Designing a minibinder against a Luteimonas YbjN domain-containing protein

The target is a YbjN domain-containing protein from Luteimonas, possibly a single domain of it, with this sequence: MGKTAMNGVLALLLAAGLPMAPAHAAGGGVTGPQVVAVLAQMDLEPELTTDSVGDPMVKFRIGGLNAFANFYDCNAGTCGSLQLEVGIDMPDGVSLQMANVLNTRYRYIRVHLDDEMDPFIQYDFEVLHTDPAAHITSQVELYGGLLEKVTEAIDF

The starting design is an 87-residue minibinder: MVELSPEAEELLRILLKEAPEAGRLGLKVLALAEEPTEEARKEGKRLLKEARKEWKAAGASPEAGEAIREISKAFRKALPDPRFNYK

The two are predicted to dock like this:
Amino acid sequence: MGKTAMNGVLALLLAAGLPMAPAHAAGGGVTGPQVVAVLAQMDLEPELTTDSVGDPMVKFRIGGLNAFANFYDCNAGTCGSLQLEVGIDMPDGVSLQMANVLNTRYRYIRVHLDDEMDPFIQYDFEVLHTDPAAHITSQVELYGGLLEKVTEAIDF
Amino acid sequence: MVELSPEAEELLRILLKEAPEAGRLGLKVLALAEEPTEEARKEGKRLLKEARKEWKAAGASPEAGEAIREISKAFRKALPDPRFNYK
């Protein structure tokens, strides 16, 4: 985009048609396809899509649940952080007190309720300065274990 | 327009008889399923939870409660929210 409107860079641009900084956040970041590859190796049935602003988004299955990997801090499809997310329909809802119990009981994740008192379990983590395959694998495994505990605690 | 199986239709009749308010709410949910809007999806979800409250308040049978589950399934098929997990 900005690459085509080239003033100052034009003098340098014959050498400097190269954007210097990787399109990645410093330290690598991840793309949708990279996350799909990791989740596919874990047998989690990933499906790449995009969100409403054009950032990557990956659907997957974990512990019998539909889950999403939402991508944040993105530059040209390479993103510095991920948010894992599961939403659960509770026919009678979850109380605010129960949500607070879950948030005090478990590390890493957070639980919030929507207007219908249905919980969303989210876990955000950075992917900068990491080996993405090993790091994402470890984080997704951690999240899956916590999902099992949360779903049991709310009697889902 | 949203179609229930013959078995689910019979469950709905039971619900309407045993818990008329829950049944009325269920019928509204089915009508909302024909509107492909975010507002209809949110309202239908709210009404399903209200229908369960009315079913419980009426002391109606578990069989009547099954009608609400069938309506929920039909509604989610018509107006899905892929972020959610359902029993």
């Amino acid at each position: 985009m900005g690459k085509t409107a080239m003033n100052g860079v034009l003098a340098l641009l014959l050498a400097a048609g190269l954007p210097m900084a990787p399109a990645h956040a410093a330290g690598g970041g991840v793309t949708g396809p990279q996350v799909v590859a990791v989740l596919a190796q874990m047998d989690l049935e990933p499906e790449l899509t995009t969100d409403s602003v054009g950032d990557p988004m990956v659907k997957f299955r974990i512990g019998g649940l539909n889950a999403f990997a939402n991508f944040y801090d993105c530059n040209a499809g390479t993103c510095g952080s991920l948010q894992l997310e599961v939403g659960i329909d509770m026919p009678d809802g979850v109380s605010l007190q129960m949500a607070n119990v879950l948030n005090t009981r478990y590390r890493y994740i957070r639980v919030h309720l929507d207007d219908e008192m249905d919980p969303f379990i989210q876990y955000d983590f950075e992917v900068l300065h990491t080996d993405p395959a090993a790091h994402i694998t470890s984080q997704v495994e951690l999240y899956g274990g916590l999902l099992e505990k949360v779903t049991e605690a709310i009697d889902f | 327009m949203v179609e229930l199986s013959p078995e689910a239709e019979e469950l709905l009749r039971i619900l309407l008889k045993e818990a008329p308010e829950a049944g009325r709410l269920g019928l509204k949910v089915l009508a909302l399923a024909e509107e492909p809007t975010e507002e209809a999806r949110k309202e239908g979800k709210r009404l399903l939870k209200e229908a369960r409250k009315e079913w419980k308040a009426a002391g109606a049978s578990p069989e009547a409660g099954e009608a609400i589950r069938e309506i929920s399934k039909a509604f989610r098929k018509a107006l899905p929210d892929p972020r959610f997990n359902y029993k």

All structures and binding changes here come from computation, and none has been confirmed by measurement.

The binder touches the target in two places. From its third helix, Lys45, Lys49, Arg52 and Lys56 reach an acidic surface formed by target Asp92, Asp114, Glu116 and Asp118. Its tail, Pro82 to Lys87, lies along a target strand and makes backbone hydrogen bonds with target Gly87 and Asp89. Each mutant is built on, and compared with, the best design so far, called the template. Substitutions always refer to the binder.

Mutant 1. The predicted consequence of p.Phe84Asn is weakened binding. In the template, the phenyl ring packs against target Gly87, Ile88, Asp89, Asp118 and Phe120. The mutant cannot be placed on the target with confidence, plausibly because a small polar amide cannot cover that broad patch.

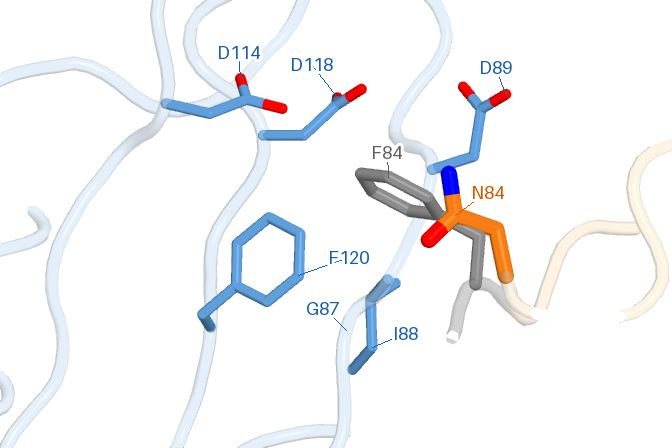
The p.Phe84Asn site near target Gly87, Ile88 and Phe120, with the old side chain gray, the new one orange and target residues blue. In every panel, a dashed line is a polar contact in that particular model; a bond that most other predictions lack is treated as absent in the text.

Mutant 2. What p.Lys49Ala produces is essentially unaltered predicted binding. The lysine pairs with target Asp118, hydrogen-bonds to the Met90 backbone and touches Glu116, whereas alanine makes no lasting contact. New contacts may compensate, including a salt bridge from binder Arg52 to target Asp115. The template stays.

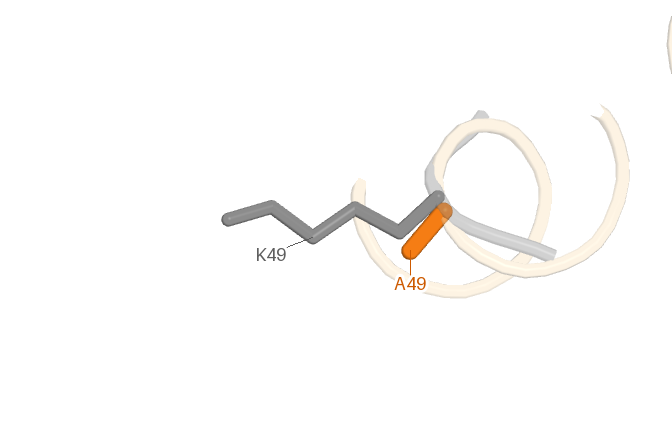
The p.Lys49Ala site, with the old binder laid onto the new pose and no target residue close enough to draw.

Mutant 3. With p.Phe84Tyr and p.Asn85Leu together, predicted affinity is much lower than the template's. Binder Asn85 hydrogen-bonds to the backbone of target Asn66 and Gly87, which a leucine side chain cannot do, while tyrosine adds a hydroxyl to a well-packed ring. No reliable pose emerges, and the two effects cannot be separated.

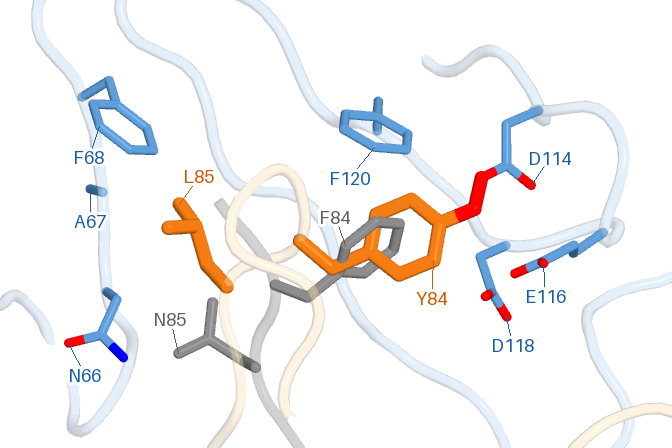
The p.Phe84Tyr and p.Asn85Leu sites, with target Asn66, Phe68, Asp118 and Phe120.

Mutant 4. The consequence of p.Phe84Leu with p.Asn85His is greatly weakened binding in the prediction. Leucine gives up the flat ring that meets target Phe120, and histidine brings a larger group to the space by target Leu65 and Asn66. Either could explain why no convincing complex forms.

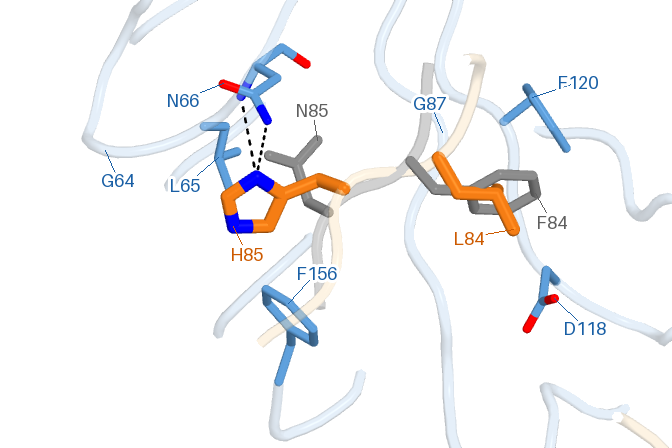
The p.Phe84Leu and p.Asn85His sites, with target Leu65, Asn66, Gly87 and Phe120.

Mutant 5. Combining p.Asn85His with p.Lys87Thr produces much weaker predicted binding. Binder Lys87 normally rests on target Phe156 and hydrogen-bonds to the Asp155 backbone, and threonine may be too short to do so. The pose is again uncertain. Histidine at 85 recurs here, but never appears alone.

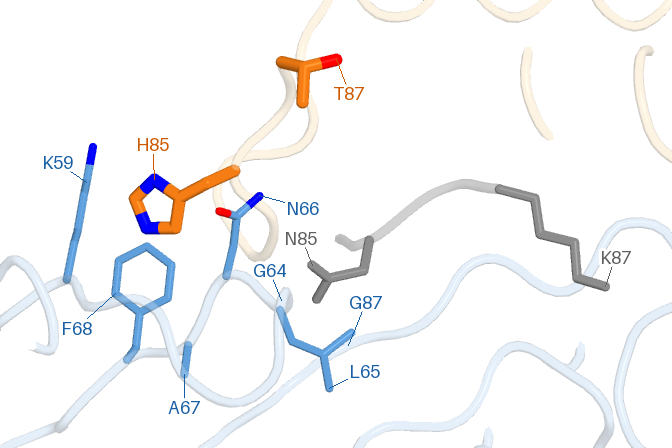
The p.Asn85His and p.Lys87Thr variant laid onto the earlier pose, with target Leu65, Asn66 and Gly87.

Mutant 6. For p.Lys45Gln, predicted affinity is similar to the template's. Neutral glutamine loses the salt bridges to target Asp114 and Asp118 and finds no stable partner. Binder Arg52 again picks up target Asp115, and binder Arg69 reaches the target Pro91 backbone, perhaps offsetting the loss. The substitution is not kept.

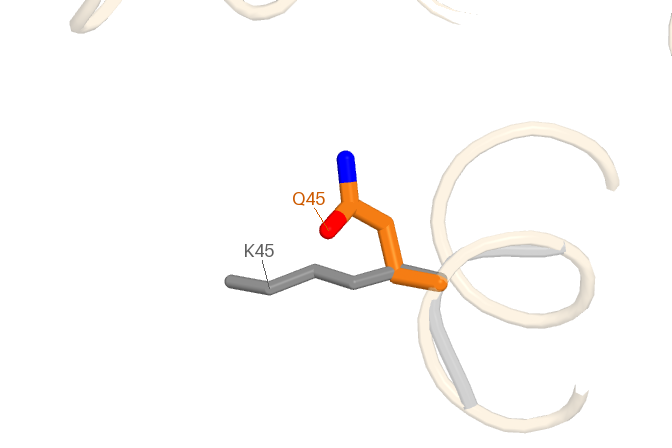
The p.Lys45Gln site, with the old binder laid onto the new pose and no target residue within drawing range.

Mutant 7. The expected consequence of p.Arg46Glu is preserved binding. This arginine only grazes target Glu116, so there may be little to lose even on reversing its charge. Glutamate makes no persistent contact, while binder Arg69 gains hydrogen bonds to the backbone of target Pro91 and Glu116. The template is unchanged.

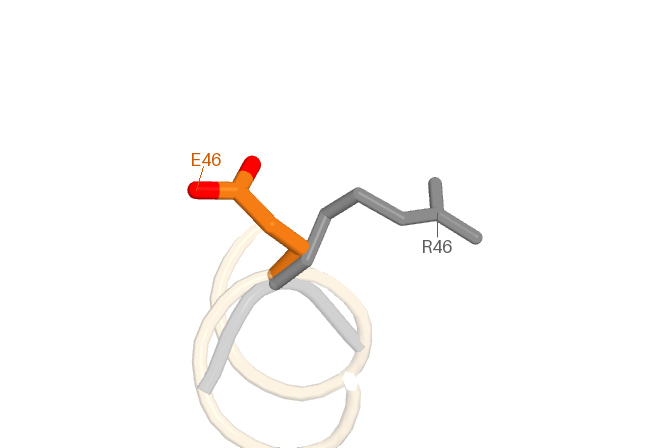
The p.Arg46Glu site, with the old binder laid onto the new pose and no target residue near enough to show.

Mutant 8. What p.Asn85Ser produces is much tighter predicted binding. Serine keeps the hydrogen bond to the target Asn66 backbone, the main-chain pairing with Gly87 and Asp89, and the packing on Leu65 and Phe156. Binder Phe84 gains a backbone hydrogen bond to target Asn66, although binder Pro82 and Arg83 leave target Phe68. The smaller polar side chain probably lets the tail settle better against the strand. This mutant becomes the template.

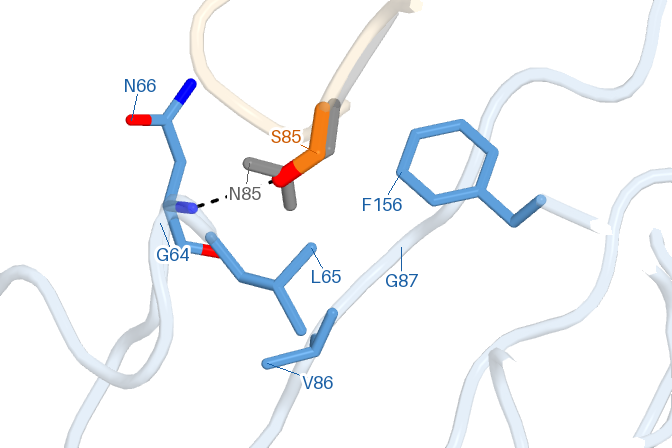
The p.Asn85Ser site, with target Leu65, Asn66, Gly87 and Phe156.

Mutant 9. With p.Lys45Gln and p.Arg83Lys, predicted affinity is lower than that of the Ser85 template. The pose shifts, and binder Lys83 touches target Phe120 in place of the arginine's main-chain bond to Gly87. Position 45 loses its salt bridges and binder Lys49 its contacts, though binder Arg52 gains target Asp115 and Glu116. Gln45 was tolerated earlier, which casts suspicion on Lys83, but that was in a different template.

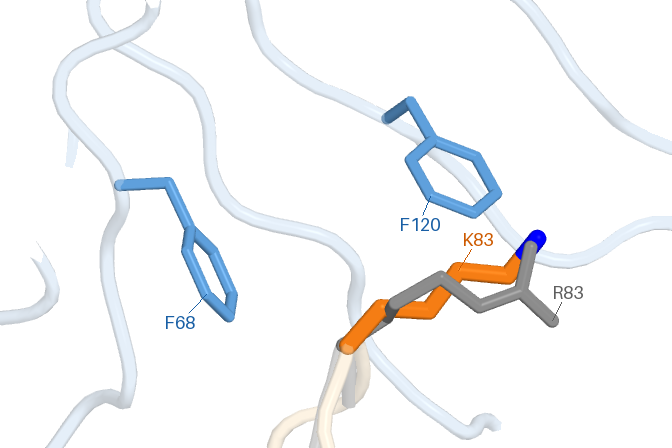
The p.Arg83Lys site, with target Phe68 and Phe120.

Mutant 10. The computed consequence of p.Lys45Glu with p.Phe84Trp is sharply weakened binding. Glutamate puts a negative charge where lysine paired with target Asp114 and Asp118, and tryptophan may overfill the phenylalanine's site. With no dependable pose, repulsion and crowding both remain possible causes.

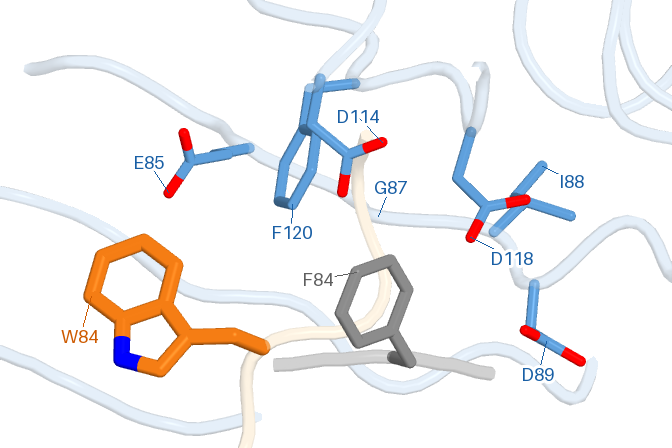
The p.Phe84Trp site, with the variant laid onto the earlier pose beside target Gly87, Ile88, Asp118 and Phe120.

Mutant 11. On its own, p.Lys87Leu produces much weaker predicted binding, and the complex no longer takes a well-defined shape. Leucine could in principle pack on target Phe156, but it lacks the lysine's reach and charged tip. The contact with the target Asp155 backbone, at the end of the chain, seems to call for more than a hydrophobic group.

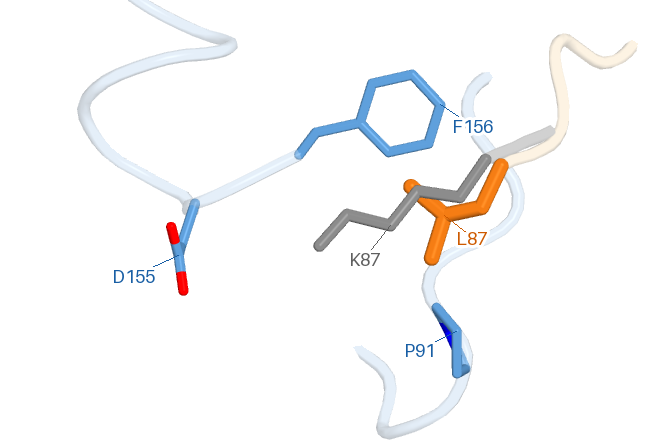
The p.Lys87Leu site, with target Pro91, Asp155 and Phe156.

Mutant 12. For p.Ser85Met, predicted affinity falls far below the template's. Methionine is long and cannot replace the serine's hydrogen bond to the target Asn66 backbone, and the binder finds no clear placement. Together with the leucine and histidine mutants, this suggests that position 85 has little room.

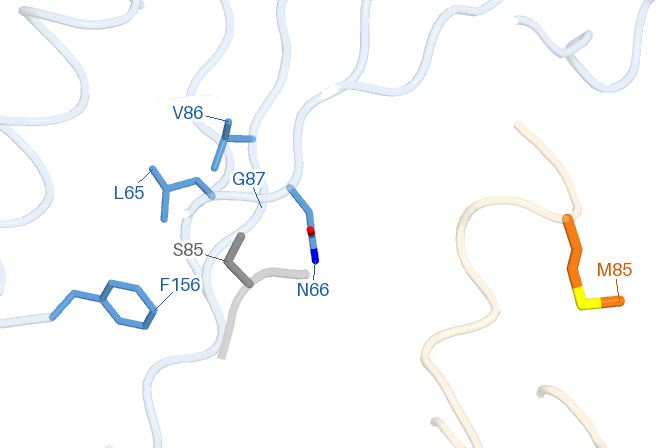
The p.Ser85Met variant laid onto the earlier pose, with target Leu65, Asn66, Gly87 and Phe156.

Mutant 13. The predicted consequence of p.Phe84Leu, now alone, is greatly weakened binding. Leucine retains most of the ring's contacts but loses target Asp118, and binder Ser85 loses target Phe156. These modest changes hardly explain so large a drop. The close fit of a flat ring may matter more than simply touching the same residues.

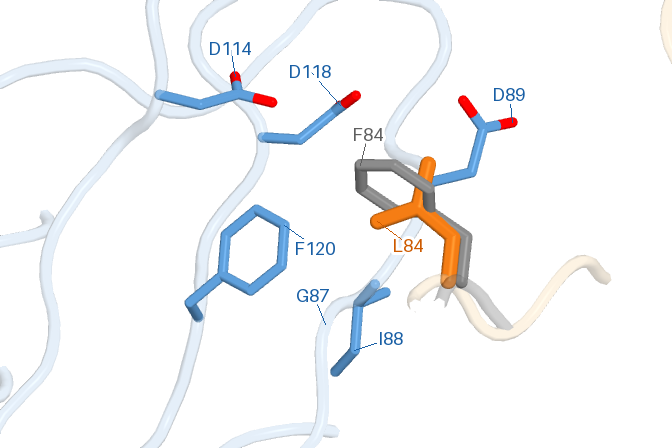
The p.Phe84Leu site, with target Gly87, Ile88, Asp118 and Phe120.

Mutant 14. What p.Lys45Arg produces is tighter predicted binding. Arginine keeps the salt bridges to target Asp114 and Asp118 and the packing on Glu116, while binder Ser85 slips off target Phe156. The contacts show no obvious gain, but the broad guanidinium group may bridge two carboxylates better than lysine does. Arg45 joins Ser85 in the template.

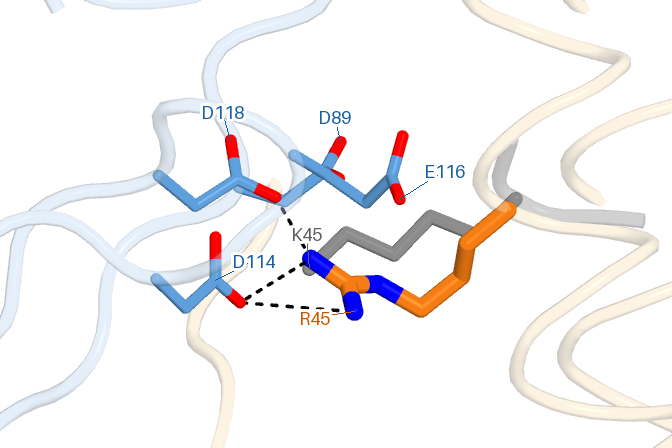
The p.Lys45Arg site, with target Asp89, Asp114, Glu116 and Asp118.

Mutant 15. With p.Arg46Met, predicted affinity is much lower. In this template Arg46 packs on target Glu116, and methionine does not hold that contact. Neighboring binder Arg45 also leaves target Asp114 and Glu116 for Asp89. Since glutamate at 46 was tolerated earlier, Arg46 may matter mainly once Arg45 is present, by helping to position it.

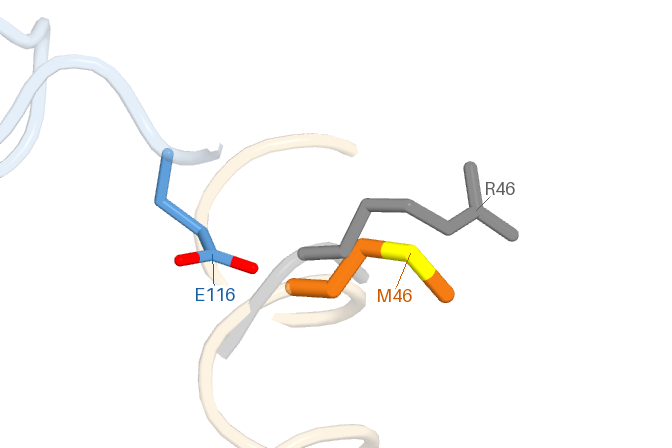
The p.Arg46Met site, with target Glu116.

Mutant 16. The modelled consequence of p.Arg45Trp with p.Tyr86Phe is severely weakened binding. Tryptophan cannot form the salt bridges to target Asp114 and Asp118, and phenylalanine removes the hydroxyl from a ring resting on target Asp89. No trustworthy pose results, and neither substitution can be blamed individually.

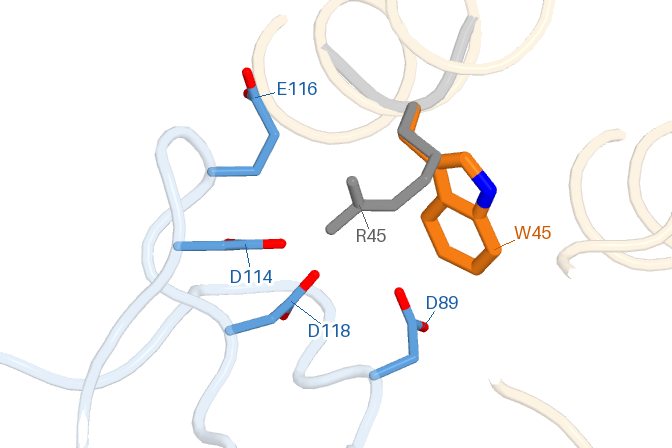
The p.Arg45Trp site, with the variant laid onto the earlier pose beside target Asp114, Glu116 and Asp118.

Mutant 17. Together, p.Lys56His and p.Pro82Glu produce tighter predicted binding. At 56, a salt bridge to target Asp92 gives way to a hydrogen bond and packing with the same residue. At 82, a proline that only brushes target Asn66 and Phe68 becomes a glutamate paired with target Lys59. That new charge pair is an appealing explanation, but neither change is tested alone. Both enter the template.

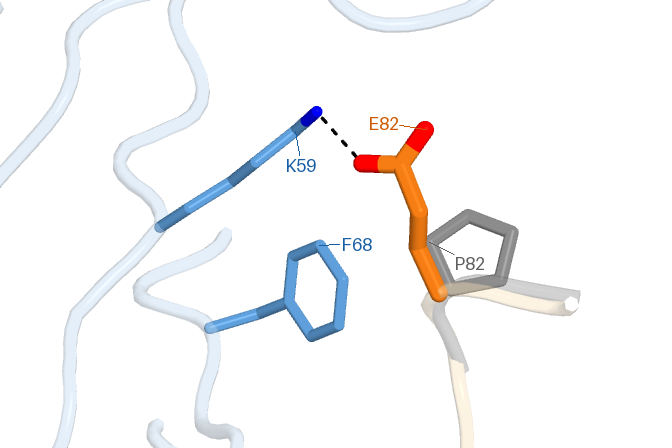
The p.Pro82Glu site, with target Lys59 and Phe68.

Mutant 18. For p.Arg83Glu, predicted affinity is far lower than the template's, with no well-supported pose. The arginine's steady contact is a main-chain hydrogen bond to target Gly87, which glutamate could also make, so contacts do not explain the loss. Repulsion is one possibility, since Arg83 pairs with target Glu85 in the starting design.

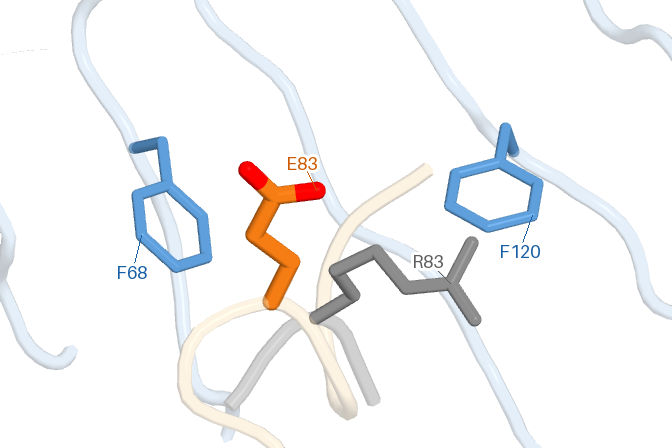
The p.Arg83Glu variant laid onto the earlier pose, with target Phe68 and Phe120.

The best design overall is mutant 17, which carries p.Lys45Arg, p.Lys56His, p.Pro82Glu and p.Asn85Ser. It has a confidently modelled interface and is predicted to bind much more tightly than the starting design.

Its sequence is: MVELSPEAEELLRILLKEAPEAGRLGLKVLALAEEPTEEARKEGRRLLKEARKEWHAAGASPEAGEAIREISKAFRKALPDERFSYK

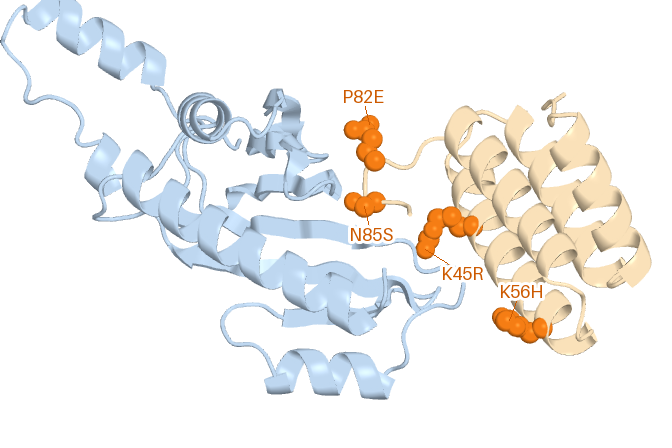
The final complex, with the target pale blue, the binder pale orange and side chains that differ from the start as orange spheres.

The predictions favor a binder whose tail pairs its backbone with target Gly87 and Asp89 and fits closely around them. Binder position 84 does best with phenylalanine, lying across target Gly87, Ile88, Asp118 and Phe120. Position 85 prefers a small hydrogen-bonding residue, serine, facing the target Asn66 backbone. Lysine suits position 87 beside target Phe156, and arginine suits 83. Tyr86 rests on target Asp89, though its importance is never isolated.

On the helix, the predictions favor mostly positive side chains against the target's acidic surface: Arg45 at target Asp114 and Asp118, with Arg46 beside it on target Glu116. Binder Lys49 and Arg52 add salt bridges, although Lys49 is dispensable in the starting design. His56 at target Asp92 and Glu82 at target Lys59 are favored as a pair.

The predictions argue against leucine or asparagine at binder position 84, a bulky side chain at 85, leucine at 87, glutamate at 83, and methionine at 46 alongside Arg45. Tyrosine or tryptophan at 84 and glutamate or tryptophan at 45 also look unpromising, though each is seen only with a second substitution.